Scientist: A methionine on a target helix sits at the center of this site. The target is an HPr domain-containing protein from Alphaproteobacteria: MPKAYLKIDNQRGLHALATAKFVKIASNYDIEVTVSKDGQTVSGISIMGLLMLAAMPGDKIVLETTGTQAIEGLNALSDLIKKKFEEL

The binder is a nanobody, numbered sequentially along its chain: EVQLVESGGGLVQPGGSLTLSCAASGFTFSLYPMAWYRQAPGKKRELVAGIGSDGSTYYMDSVKGRFTISRDNAKNSVYLQMNSLRAEDTAVYYCAALDVARGAFPYWGQGTLVTVSS

Computed backbone of the complex, before any changes:
């Protein structure tokens, strides 16, 4: 199961709009995804779970994907995070 | 001034129950998702449960089936019913309000201590 180790660097962290972008991209792939912070793991398709992580700028997270498009989905979600959730 | 005040903590035997309460003031409570966090000695603060402004709930696996989060918007309060308590549930429990626009918990209470011991 592929994993990506990432840092949240966008100004507002994992807020409602960033979470919505994450879930929308995940829905484009045949995957299951989890997001972990500080040893706590939530579903990457649960908006409430993602918000409750309250990942702030500087926080480290781990993405893990499974499914037929696990690598493609992981890359797309990693790109979103590296592009700071496309915030201006 | 925003305040979150937790109460209901105490000493309880394993298998026992406690209800925690959090009274909120100084903001429009009904618009904020709320959460309970806990911090055991020597450990990082961890999420326990959350409840959305719409009443939807989220539980970490370690407490699912044992703990129930609820809210009463008329009383500006959030509750955590803790059943089947275990020694590993010993911690200071914190109430927090989530700012969904910031993705952060800017408001925290002072905490209430729960000790589960024989």
């Amino acid at each position: 199961m592929p994993k990506a180790y990432l840092k949240i660097d966008n100004q507002r962290g994992l807020h409602a709009l960033a979470t919505a972008k994450f879930v929308k991209i995940a829905s484009n792939y045949d995957i299951e995804v989890t997001v972990s912070k500080d040893g706590q793991t939530v579903s990457g398709i649960s908006i409430m779970g993602l918000l409750m992580l309250a990942a702030m700028p500087g926080d480290k997270i781990v993405l893990e994907t499974t499914g037929t498009q696990a690598i493609e989905g992981l890359n797309a979600l990693s790109d979103l995070i590296k592009k700071k959730f496309e915030e201006l | 001034e925003v305040q979150l005040v937790e109460s209901g903590g105490g000493l309880v035997q394993p298998g026992g129950s406690l209800t925690l309460s959090c009274a909120a003031s100084g903001f429009t409570f009904s618009l904020y998702p709320m959460a309970w966090y806990r911090q055991a000695p020597g450990k990082k603060r961890e999420l326990v449960a959350g409840i959305g402004s719409d009443g939807s709930t989220y539980y970490m696996d370690s407490v699912k089936g044992r703990f129930t989060i609820s809210r009463d918007n008329a009383k500006n309060s959030v509750y955590l019913q803790m059943n089947s308590l275990r020694a590993e549930d010993t911690a200071v429990y914190y109430c927090a309000a989530l700012d969904v626009a910031r993705g952060a918990f800017p408001y925290w209470g002072q905490g209430t201590l729960v000790t589960v011991s024989s």

How do they meet?

Colleague: That methionine, target Met52, touches binder Ala35, Leu47, Leu98 and Phe105, and its backbone hydrogen-bonds to binder Tyr37. The structures and binding effects are all computed, with none measured experimentally.

Scientist: Binder Leu98, in CDR3, rests against target Leu51 and Met52. Would Leu98Met help or hurt the interaction?

Colleague: Neither, really, in the prediction, so leucine stays. Methionine keeps only the Leu51 contact, but is presumably a similar enough hydrophobic filler.

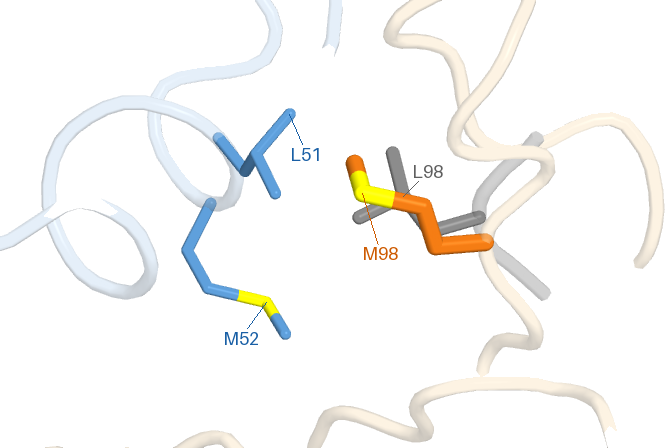
Leu98Met beside target Leu51 and Met52, with the old side chain gray, the new orange and target residues blue. Dashes in these pictures mark polar contacts in a single prediction; the text goes by what most predictions agree on, which may be fewer bonds.

Scientist: Binder Tyr58, in CDR2, covers target Val42, Met48 and Gly49. Does binding survive Tyr58Phe intact?

Colleague: Yes, intact as modeled, though the swap isn't adopted. Phenylalanine covers the same residues, suggesting the hydroxyl adds little.

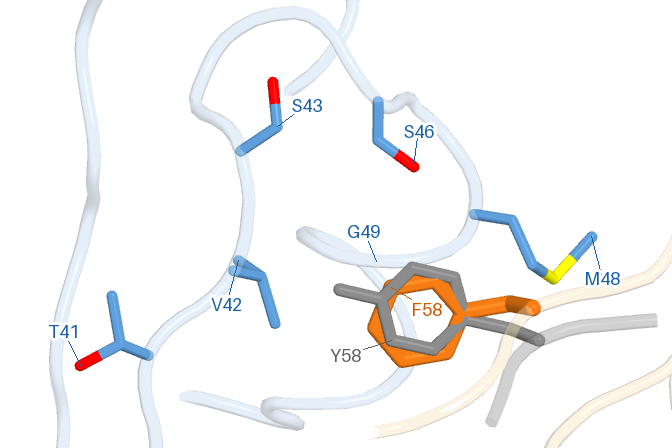
Tyr58Phe beside target Val42, Met48 and Gly49.

Scientist: CDR2's Ser56 grazes target Met48. Does Ser56Ile bind less well than the best design so far?

Colleague: No, just as well by prediction, and serine stays. Isoleucine also only grazes Met48, while binder Val100 stops resting against target Ala16.

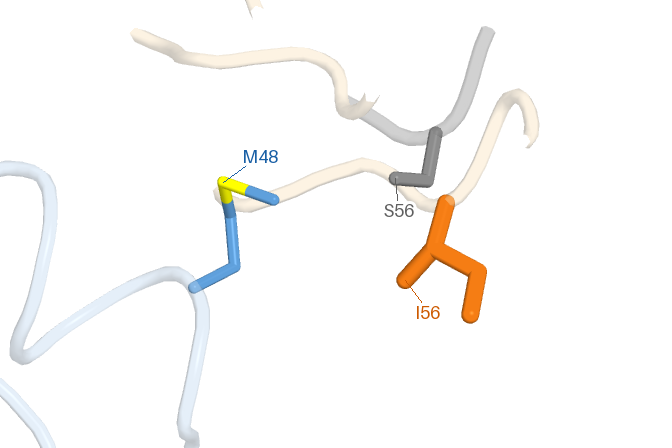
Ser56Ile beside target Met48.

Scientist: CDR2's Gly50 just reaches target Met52. Assuming Gly50Trp were built, would it beat the starting design?

Colleague: Probably not; it's predicted to fall far short. No reliable bound arrangement emerges, perhaps because the large ring has no room.

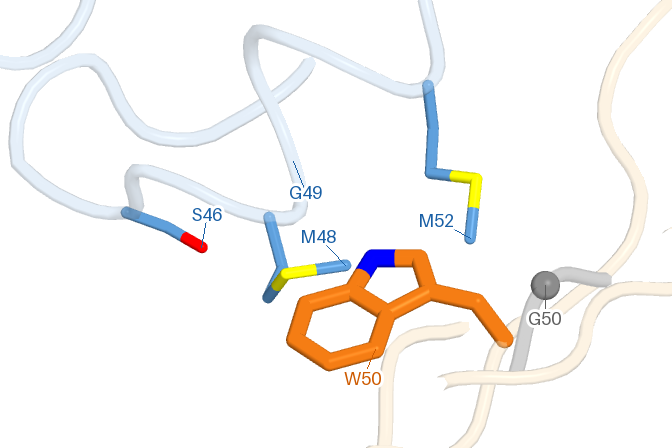
Gly50Trp beside target Met48, Gly49 and Met52.

Scientist: In CDR3, Leu98 contacts target Leu51 and Met52, while Ala101 brushes target Arg12 and His15. Would Leu98Tyr/Ala101Val help or hurt?

Colleague: Hurt, the prediction says, and the binder's placement becomes uncertain. Both swaps add bulk, but neither can be blamed individually.

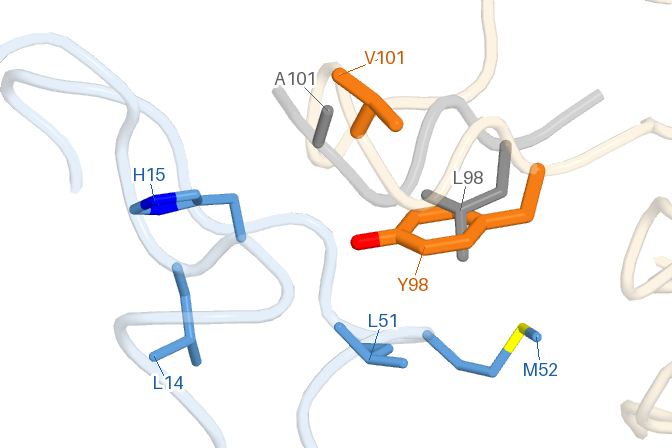
Leu98Tyr/Ala101Val beside target Leu14, His15, Leu51 and Met52.

Scientist: Back at binder Gly50, skimming target Met52, does binding survive Gly50Asn intact?

Colleague: No, predicted binding weakens greatly, with no dependable pose. Asparagine is much smaller than tryptophan, so even modest side chains may crowd this spot.

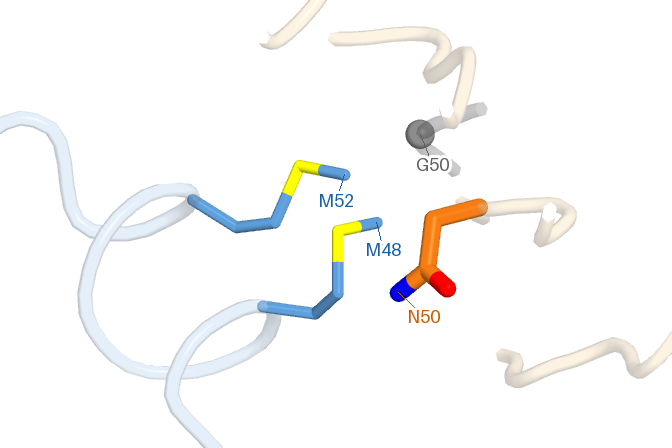
Gly50Asn beside target Met48 and Met52.

Scientist: CDR2's Gly52 brushes target Met48, and CDR3's Phe105 lies against target Met52 and Ala54. Does Gly52Pro/Phe105Pro bind less well?

Colleague: Yes, far less well in the model, which can't place it confidently. Proline restricts the backbone and could distort either loop.

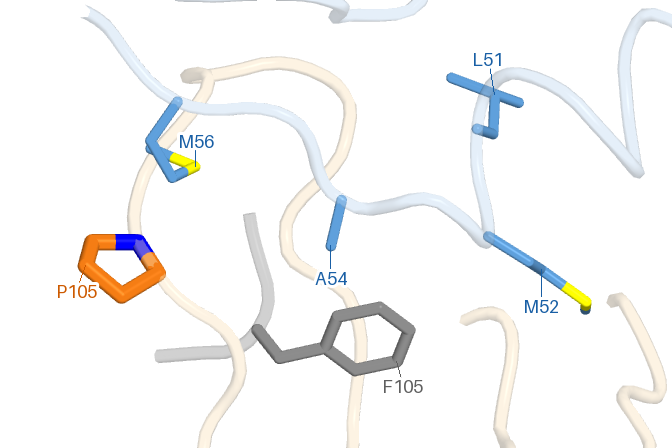
Phe105Pro beside target Met52 and Ala54.

Scientist: Binder Tyr58 meets target Val42, Met48 and Gly49; binder Phe105 meets target Met52 and Ala54. If built, would Tyr58Leu/Phe105Lys beat the best design so far?

Colleague: Most likely, yes, by prediction, and both swaps carry forward. Leu58 keeps Met48, while Lys105 lies against target Met56. Binder Ala104 gains a backbone-to-backbone hydrogen bond with target Arg12 and nestles against target Gly13 and Leu14. Meanwhile, binder Met60 leaves target Gln40, and binder Val100 leaves target Ala16. CDR3 seems to settle differently, which may explain the gain, though neither swap earns the credit alone.

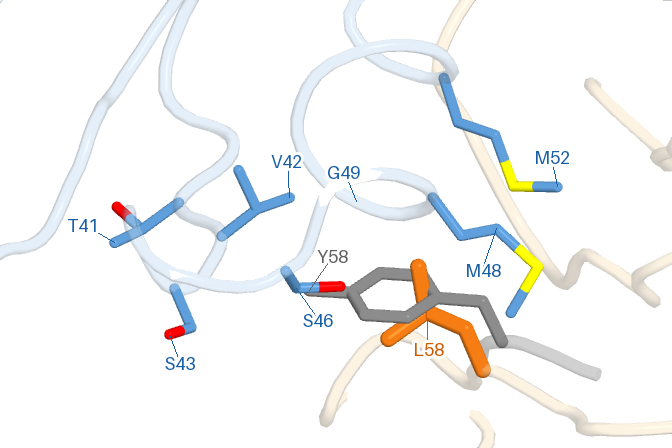
Tyr58Leu beside target Val42, Met48 and Gly49.

Scientist: With binder Ala104 now against target Arg12, Gly13 and Leu14, would Ala104Gln help or hurt?

Colleague: It's predicted to hurt. Glutamine loses those contacts and merely brushes target Met56. A longer side chain probably keeps the backbones apart.

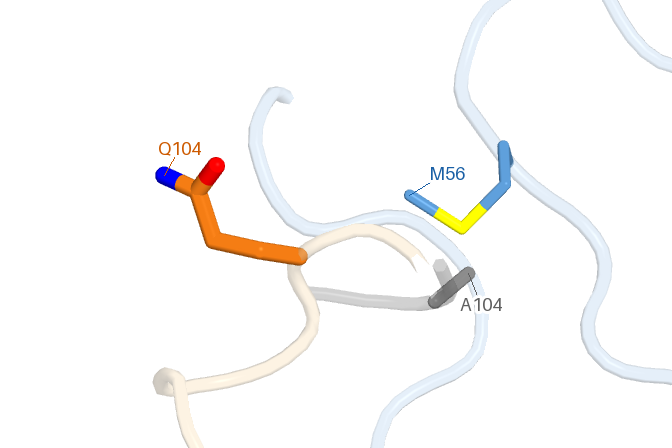
Ala104Gln beside target Met56, with the old binder laid onto the new pose.

Scientist: CDR3's Pro106 sits against target Ala54. Does binding survive Pro106Trp intact?

Colleague: No, modeled binding weakens sharply, leaving no trustworthy pose. Proline's compact, rigid ring may shape the loop in a way tryptophan cannot.

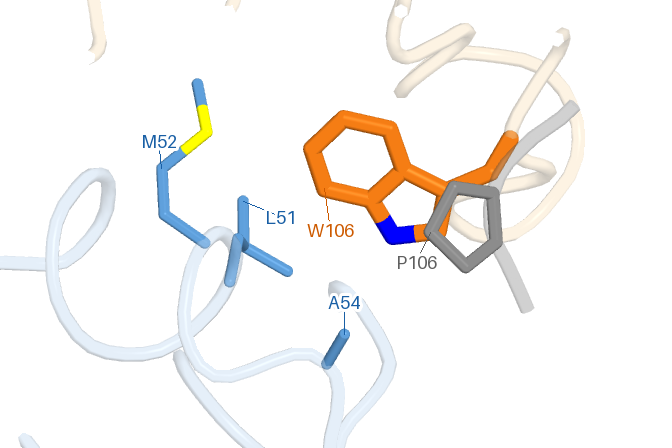
Pro106Trp beside target Leu51, Met52 and Ala54.

Scientist: CDR3's Ala101 now has no consistent target contact. Does Ala101Ser bind less well than the best design so far?

Colleague: No, it's predicted to bind better, and the swap is kept. Serine has no consistent contact either, so the contacts don't explain this gain.

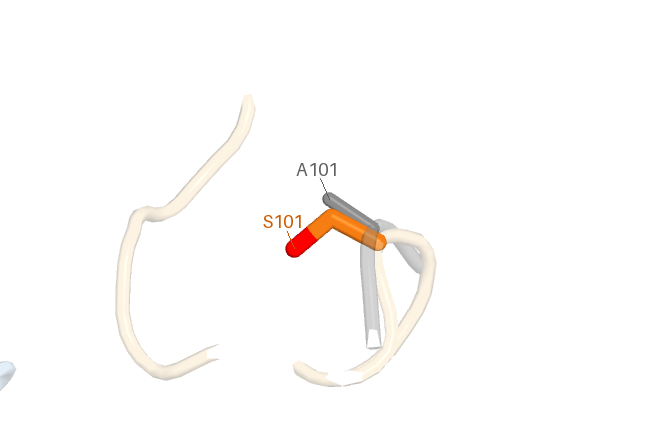
Ala101Ser, with no target residue close enough to draw.

Scientist: Binder Ala104 hydrogen-bonds to target Arg12 and touches target Gly13 and Leu14. Assuming Ala104Asp were built, would it come out ahead?

Colleague: Probably not; it's expected to fall far short. Aspartate hardly reaches Arg12 despite their opposite charges, and binder Pro106 loses target Ala54. As with glutamine, a larger polar group seems ill suited to this close fit.

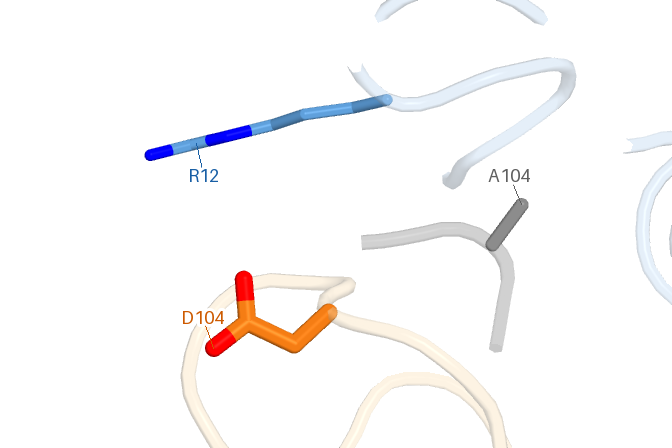
Ala104Asp beside target Arg12, with the old binder laid onto the new pose.

Scientist: CDR3's Asp99 lightly touches target Ala16 and Leu51. Would Asp99Tyr help or hurt?

Colleague: Hurt badly, by prediction. Tyrosine hydrogen-bonds to the backbones of target Leu14 and Leu51 and presses against both and His15. However, binder Ala35, Leu98 and Ala104 lose target Met52, Leu51 and Leu14, respectively. The ring may win its contacts at the expense of the surrounding fit.

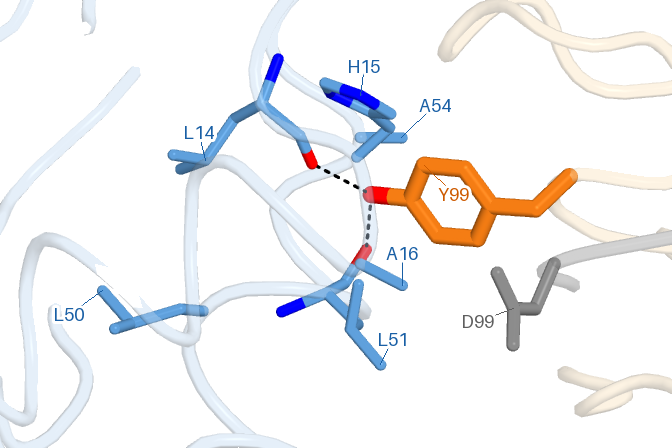
Asp99Tyr beside target Leu14, His15 and Leu51.

Scientist: Returning to binder Pro106, against target Ala54, does binding survive Pro106Met intact?

Colleague: No, it weakens greatly in the model. Methionine scarcely meets Ala54, binder Ala104 loses target Gly13 and Leu14, and binder Lys105 loses target Met56. That again suggests proline positions its neighbors.

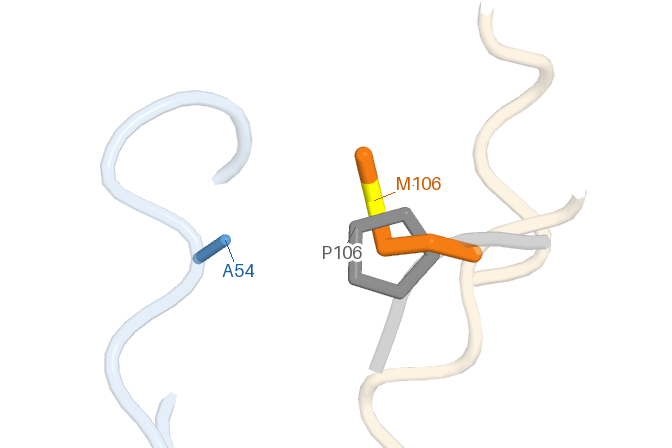
Pro106Met beside target Ala54.

Scientist: Binder Gly50 now skims target Met48 and Met52. Does Gly50Lys bind less well?

Colleague: Yes, far less well as predicted, with no convincing placement. Aromatic, polar and charged replacements all fare poorly, which points to a lack of space.

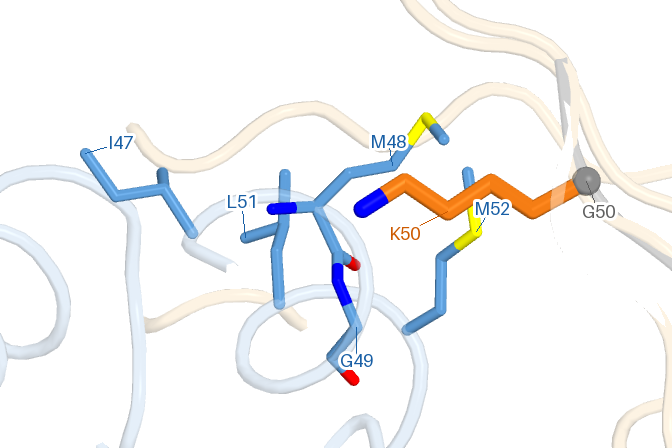
Gly50Lys laid onto the earlier design's pose, beside target Met48 and Met52.

Scientist: CDR3's Gly103 grazes target Arg12 and His15. If built, would Gly103Asp beat the best design so far?

Colleague: Most likely, yes; predicted binding improves, so aspartate carries forward. It rests against Arg12. Opposite charges may help, although no salt bridge is evident.

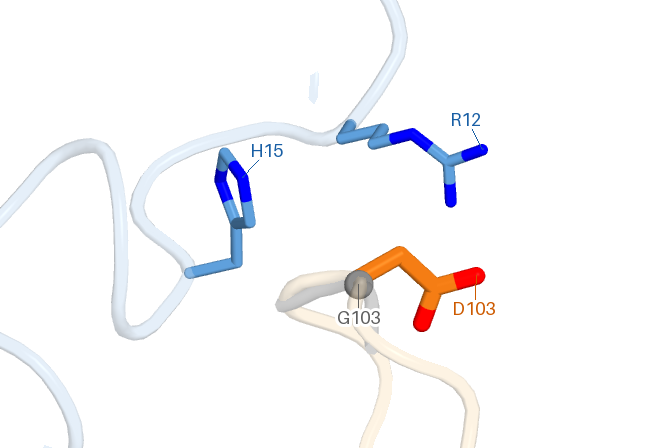
Gly103Asp beside target Arg12 and His15.

Scientist: Binder Ser56 still only brushes target Met48. Would Ser56Asp help or hurt?

Colleague: Neither, really, as computed, so serine remains. Aspartate makes fuller contact with Met48, but given the similar result with isoleucine, this position looks peripheral.

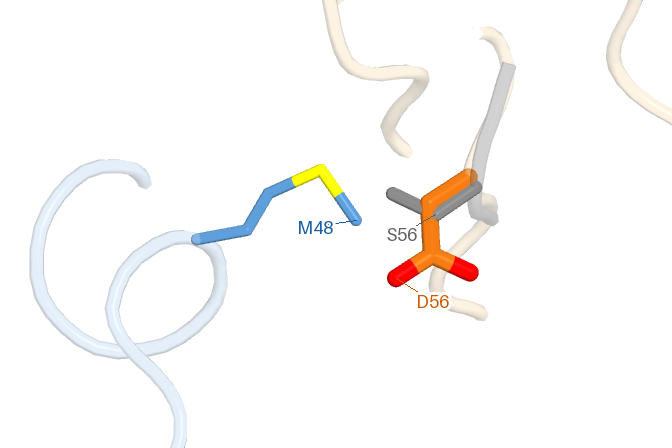
Ser56Asp beside target Met48.

Scientist: Binder Leu58 contacts target Met48, and binder Asp103 contacts target Arg12. Does binding survive Leu58Gly/Asp103Gly intact?

Colleague: No, predicted binding drops steeply, and the pose becomes unreliable. This undoes the favorable aspartate swap and removes a hydrophobic side chain. Both losses may matter, but their shares are unclear.

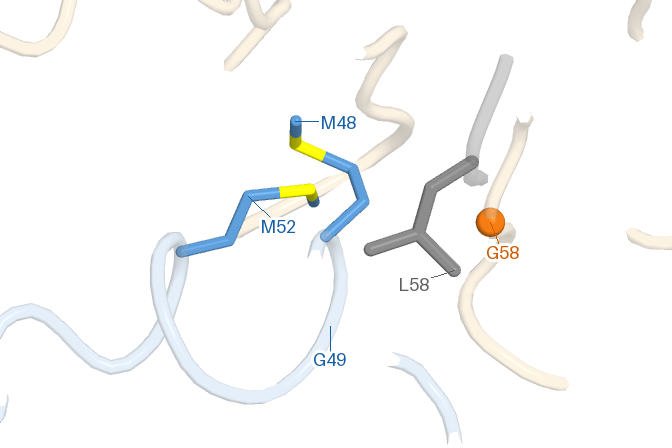
Leu58Gly beside target Met48, Gly49 and Met52.

Scientist: Which design is best overall?

Colleague: Tyr58Leu/Ala101Ser/Gly103Asp/Phe105Lys, which has a confidently modeled interface and is predicted to bind far better than the start: EVQLVESGGGLVQPGGSLTLSCAASGFTFSLYPMAWYRQAPGKKRELVAGIGSDGSTLYMDSVKGRFTISRDNAKNSVYLQMNSLRAEDTAVYYCAALDVSRDAKPYWGQGTLVTVSS

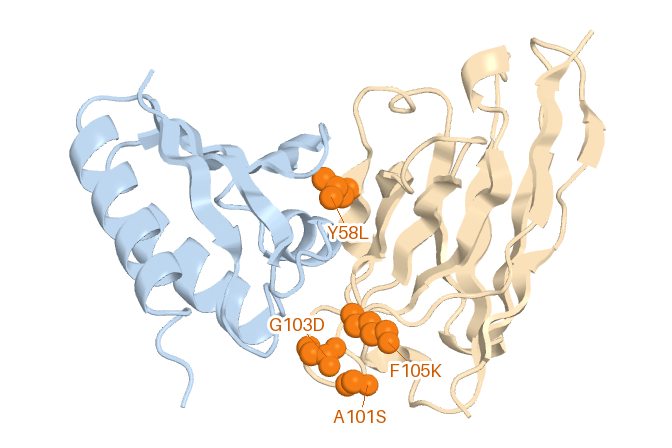
The final complex, with the target pale blue, the binder pale orange and the changed side chains as orange spheres.

Scientist: So what does this target want from a binder?

Colleague: The predictions favor hydrophobic cover for its helix, with binder Pro33, Ala35, Leu47, Leu58 and Leu98 around target Met48, Leu51 and Met52. The framework adds polar contacts that no swap probes: binder Tyr37 hydrogen-bonds to target Met52, binder Leu47's backbone to target Gln40, and binder Lys44 forms a salt bridge with target Asp38.

They also favor a CDR3 lying close along the target's loops: Asp103 beside target Arg12, a small Ala104 allowing backbone pairing, and a rigid Pro106 against target Ala54. Nearby, binder Asp99 hydrogen-bonds to target Ala16's backbone. Binder Lys105, against target Met56, is supported only together with Leu58, and Ser101 is favored for no visible reason.

On the binder, they argue for keeping Gly50 and Pro106, and for avoiding larger polar residues at 104 or a bulky ring at 99, even one that makes new contacts.